A helical minibinder for an archaeal IS4-like transposase domain

The target, a transposase IS4-like domain-containing protein from Archaea: MLEATELTRVVVNKSVVPERRGRGRRGYGRRPAVRLLVYAQLKGIHRDARLVKHLRKNPEVAESLGLNGIPDRTTIGRWRKRLSRVFKKAFQKLSEYVQMLVPTEDLIVDSTPLEDYRDPDSRWGKYSREWFKGFKGHFSVNQLGLPLKTKVTTGNRHDSPFLPELISGLGSNRVLADAGYDSRSNRKACR

The starting binder, 65 residues long: MKSNLELYQIFFNFGQALGALVHIKKVKKALKEGKDDEKALEKLRKEAHKYNKKSIKYMKKYFKR

The binder's first helix lay across a largely hydrophobic site that included target F87, F91, L94, F135, F139 and V152. Its second helix ran from target L144 toward Q41 and H46, and its N-terminus met target D119 and D121. All structures and binding outcomes here are computer predictions, not measurements. Each mutant was made from, and compared with, the best design so far, called the reference. Swaps always refer to binder residues.

1. F14Y+L21M was a much poorer predicted binder than the starting design. F14 had nestled against target L37, V38, Q41 and F87, whereas tyrosine kept only Q41 and F87. Methionine at 21 retained target V11 and L94 but lost V16. Both swaps thinned the packing, and their effects could not be separated.

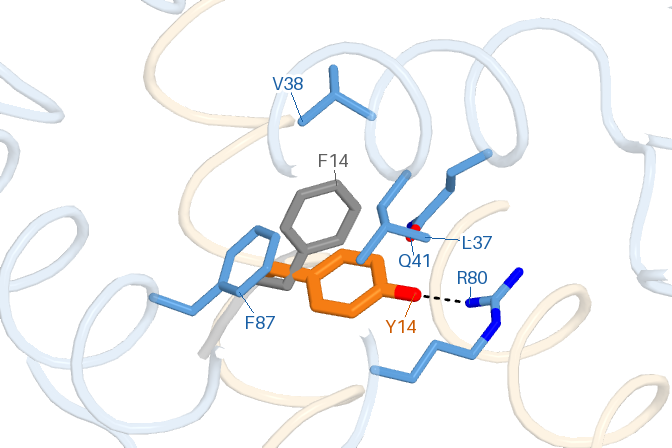
F14Y beside target L37, V38, Q41 and F87, with the old side chain gray, the new one orange and target residues blue. Here and below, any dashes link polar atoms that lie close in one sampled model; some don't hold up in repeat predictions, and the text doesn't count them.

2. Q9E+F11A+N13Y also gave a much poorer predicted binder. In the reference, Q9 had hydrogen-bonded to target T150 and the V152 backbone, N13 had bonded to T150, and F11 had rested on target R80. The mutant could not be placed reliably on the target, so its new contacts were unknown. Disturbing both partners of T150 may have contributed.

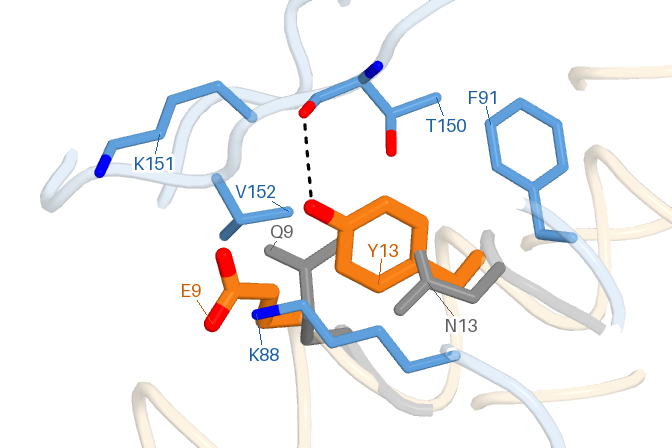
N13Y and Q9E near target T150, K151 and V152.

3. F12L+N13D+K61Q made a better predicted binder and became the reference. Leucine at 12 kept target G137, T150 and V152 while giving up H138 and F139, and binder I56 now reached F139. Aspartate preserved the hydrogen bond to target T150, and glutamine at 61 still lay against target H46. The smaller residue at 12 may have let the helices settle more comfortably, though no swap was tested alone.

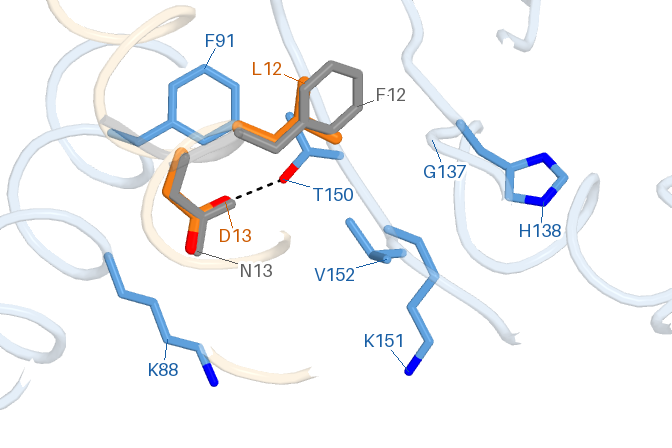
F12L and N13D with target G137, H138, T150 and V152.

4. With Y8R+D13E+Y62L, the design became a much poorer predicted binder. Arginine at 8 formed salt bridges with target D116 and D119 but lost the tyrosine's packing on L114 and V152. The longer acid at 13 left target T150 for F91. Leucine at 62 lost the hydrogen bond to target D48 and only grazed R80, while binder S3 lost its bonds to target D119 and D121. The new charge pairs apparently could not offset these losses.

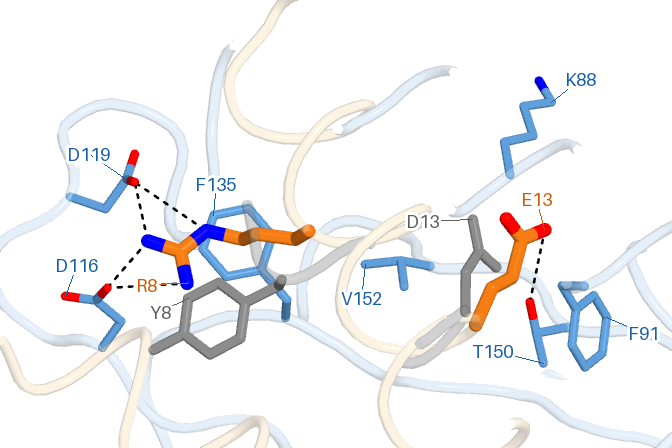
Y8R and D13E among target F91, D116, D119, F135 and T150.

5. Q9D+R45K+Y51S was a poorer predicted binder. Aspartate at 9 kept the bond to the target V152 backbone and paired with K88, but no longer reached T150 or K151. Lysine at 45 held target L144 without Q143, and serine removed a tyrosine that had scarcely met the target. Both mutants with an acid at 9 had fared badly, hinting that glutamine's amide, which can donate as well as accept hydrogen bonds, suited this strand.

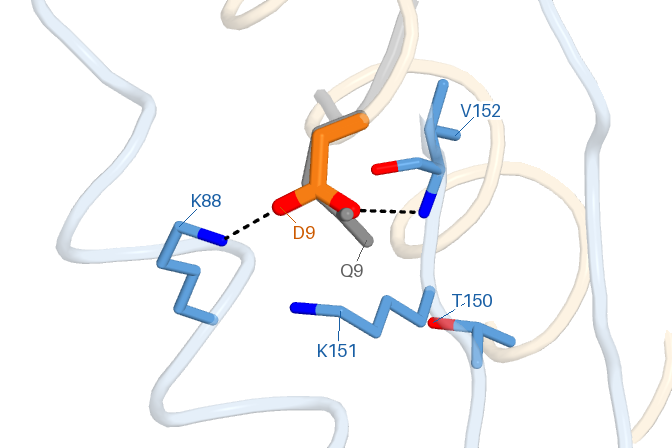
Q9D with target K88, T150, K151 and V152.

6. A much poorer predicted binder resulted from Q16L+I24M+K60Y. Leucine at 16 added target F139 to the existing contacts with F91, P147 and T150. Methionine at 24 kept target Y97 but lost V98. Tyrosine at 60 traded hydrogen bonds with target T112 and the P113 backbone for one with the E115 backbone, and binder S3 again lost its bond to target D119. These mixed changes identified no single cause.

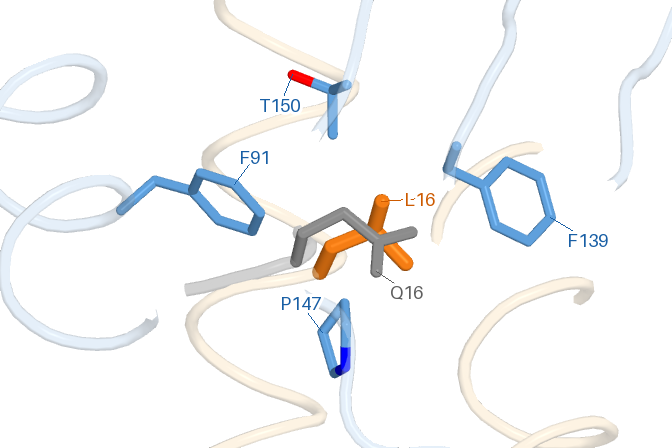
Q16L among target F91, F139, P147 and T150.

7. H23L+A48L+Y58N yielded a poorer predicted binder. Both new leucines packed against target L146. Y58 had covered target A40, Q41 and G44 through H46 and bonded to the I45 backbone, whereas asparagine touched only H46. Extra hydrophobic contact in one place thus accompanied a loss in another, and the contacts did not show which swap was responsible.

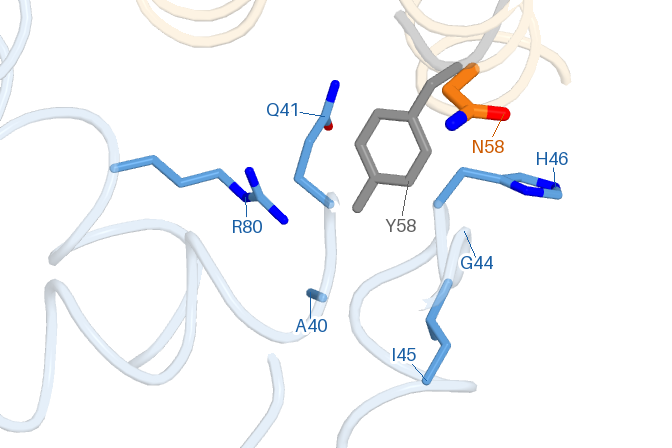
Y58N beside target A40, Q41, G44, I45 and H46.

8. Q16F+K57E+Y58F was a better predicted binder and replaced the reference. Phenylalanine at 16 touched target F91, F139, P147 and T150, the same residues leucine had reached. Its ring may have fitted this aromatic pocket better, although the accompanying swaps differed. Phenylalanine at 58 kept the tyrosine's packing without the bond to the target I45 backbone, showing that bond to be dispensable here. Position 57 made no lasting target contact before or after.

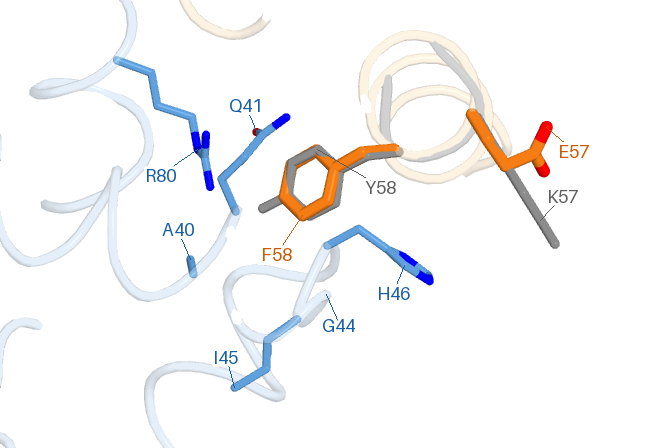
Y58F and K57E, with target A40, Q41, G44, I45 and H46.

9. F14E+R65Q was neither a better nor a poorer predicted binder, and the reference stayed. Glutamate at 14 lost target L37 and V38, kept Q41 and F87, and formed a salt bridge with R80, which may have compensated. Position 65 only brushed the target in either form. Losing L37 and V38 was therefore unlikely to be the whole explanation for mutant 1.

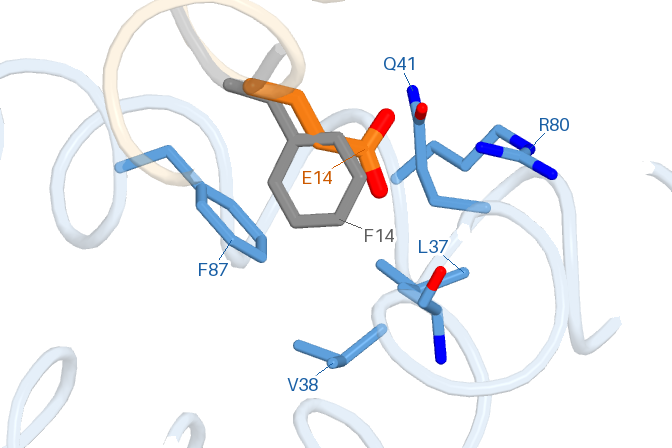
F14E with target L37, V38, Q41, R80 and F87.

10. I10D+F14E+K54R proved a much poorer predicted binder. Glutamate at 14 again paired with target R80. Aspartate at 10 kept target S84 but lost F87, and the previously unengaged position 54 gained bonds to the target Q41 and L42 backbones. Binder S3 lost its hold on target D119 and D121. Since F14E had been tolerated, suspicion fell on the other swaps or the combination: two acids one helical turn apart may have been too polar beside target F87.

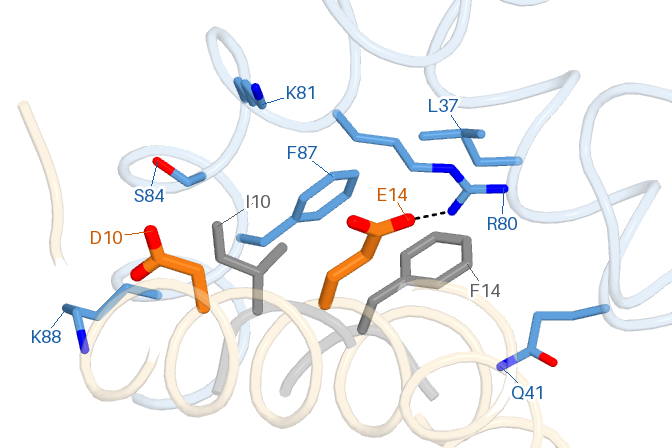
F14E and I10D near target R80, S84, F87 and K88.

11. F11L+F58E+Q61D came out as a comparable predicted binder and was not kept. Leucine at 11 still rested on target R80. Glutamate at 58 gave up most of the ring's packing but kept target H46 and hydrogen-bonded to Q41, while aspartate at 61 moved from H46 to a salt bridge with target R47. This part of the site evidently accepted polar partners as well as a ring.

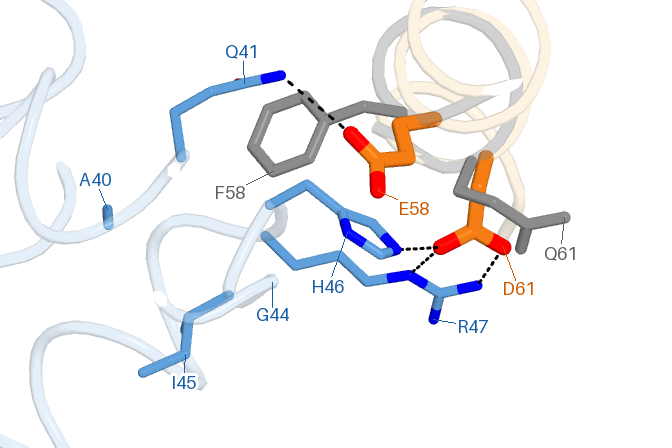
F58E and Q61D beside target Q41, H46 and R47.

12. L5F+A17R+N52Q was a poorer predicted binder. Phenylalanine at 5 kept target F135, V152 and T153, and glutamine at 52 kept the bond to the target G145 backbone. Arginine at 17 extended beyond target F91 to A90 and L94 and bonded to the V16 backbone. Placing its charge among hydrophobic side chains without an acidic partner was a plausible cost.

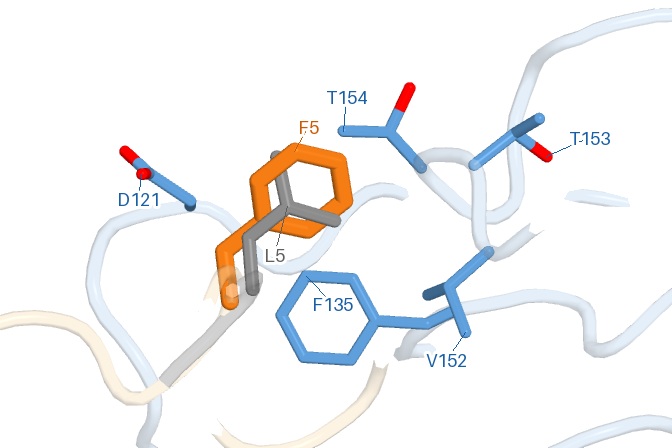
L5F with target F135, V152 and T153.

13. K2L+L5K+F58E gave an equivalent predicted binder, leaving the reference in place. Position 2 remained at the fringe, near target P120. Lysine at 5 kept the leucine's contacts and added target T154, presumably packing through its hydrocarbon stem. Glutamate at 58 touched only target H46, as asparagine had in mutant 7, so that smaller footprint alone did not explain the earlier decline.

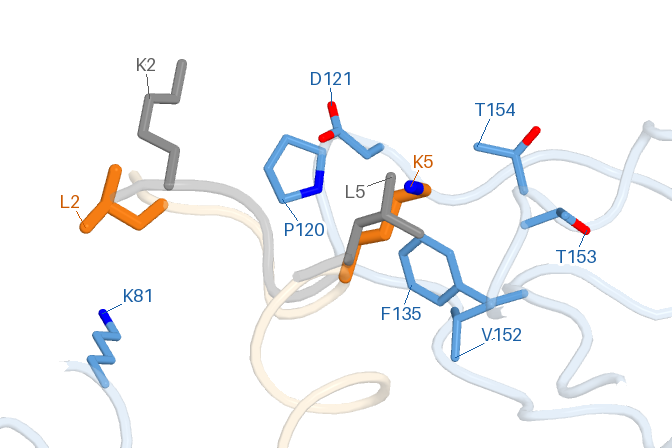
L5K and K2L with target P120, F135, V152 and T154.

14. M59V+Q61E+R65Q likewise made a similar predicted binder and was set aside. Valine at 59 no longer reached target L114, and binder K60 lost its bond to target T112. Glutamate at 61 stayed against target H46, and glutamine at 65 rested on R47. The binder's C-terminal end appeared tolerant of change.

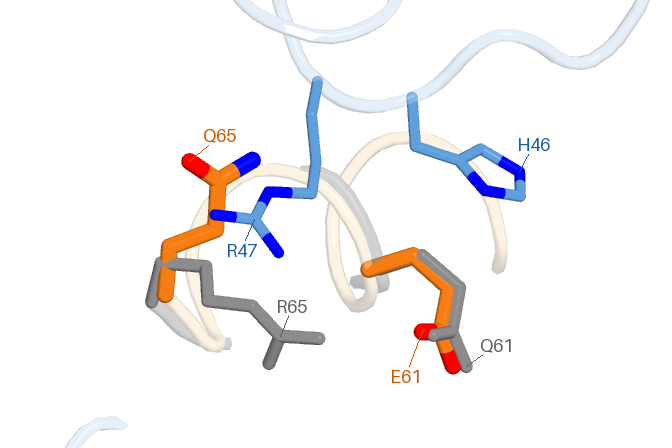
Q61E and R65Q beside target H46 and R47.

15. L5I+A17M produced a better predicted binder, which became the reference. Isoleucine at 5 kept only target F135, losing V152 and T153. Where alanine at 17 had touched only target F91, methionine also reached V11 and A90, and binder L18 gained target L7. Filling this hydrophobic space with a flexible, uncharged side chain was the likelier source of the gain, although the swaps were not separated.

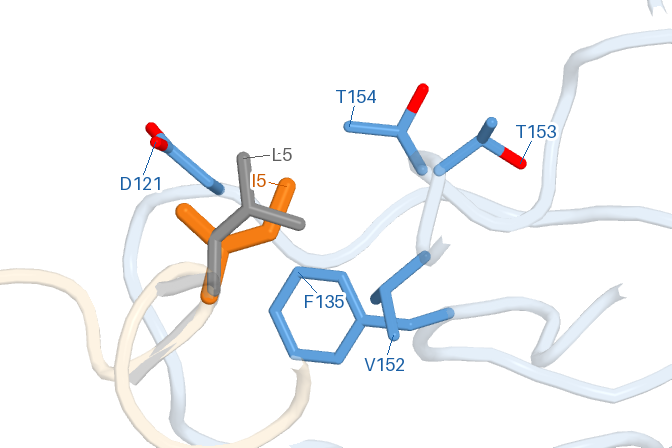
L5I near target F135, V152 and T153.

16. L12M+F14M+K28E was about as good a predicted binder as the reference, which was retained. Methionine at 12 added target F139, while methionine at 14 kept L37 and F87 but lost V38 and Q41. Glutamate at 28 preserved the lysine's hydrogen bond to target Y97 and its packing on L101, suggesting that the sign of the charge mattered little there.

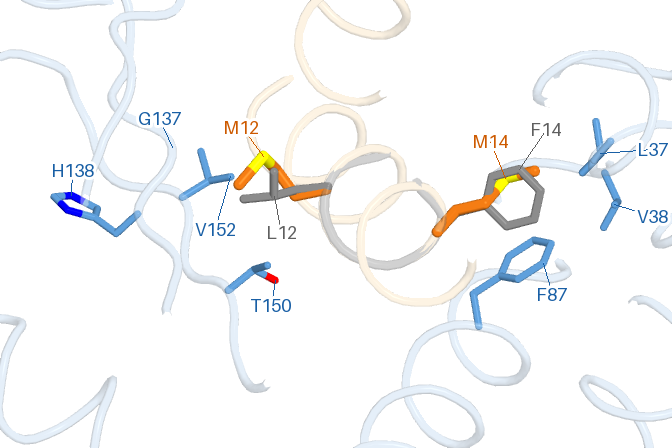
L12M and F14M with target L37, V38, F87, G137, T150 and V152.

The best design was mutant 15, a far better predicted binder than the start, carrying L5I+F12L+N13D+Q16F+A17M+K57E+Y58F+K61Q: MKSNIELYQIFLDFGFMLGALVHIKKVKKALKEGKDDEKALEKLRKEAHKYNKKSIEFMKQYFKR

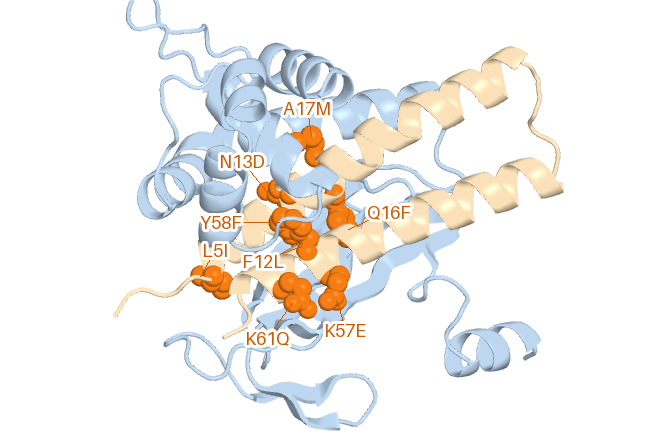
The final complex, with the target pale blue, the binder pale orange and side chains that differ from the start as orange spheres.

The predictions favored an interface carried mainly by the binder's first helix, with leucine or methionine at 12 against target G137 and V152, phenylalanine at 16 by F139 and P147, and methionine at 17 against V11, A90 and F91. Around this core they favored well-placed polar groups: binder Q9 and D13 on target T150, Y8 on target D116, S3 on target D119 and D121, and Y62 on target D48. Binder positions 5, 14, 58, 61 and 65 each accepted quite different side chains in at least some combinations.

The changes to avoid, all inferred from combined swaps, were an acid at 9, a larger residue at 13, arginine at 8 or 17, and acids at 10 and 14 together. Every mutant that lost the bond between binder S3 and target D119 was a much poorer predicted binder, whether that loss was cause or symptom. New salt bridges did not accompany any of the predicted gains, which came with adjusted hydrophobic packing and preserved hydrogen bonds to target T150.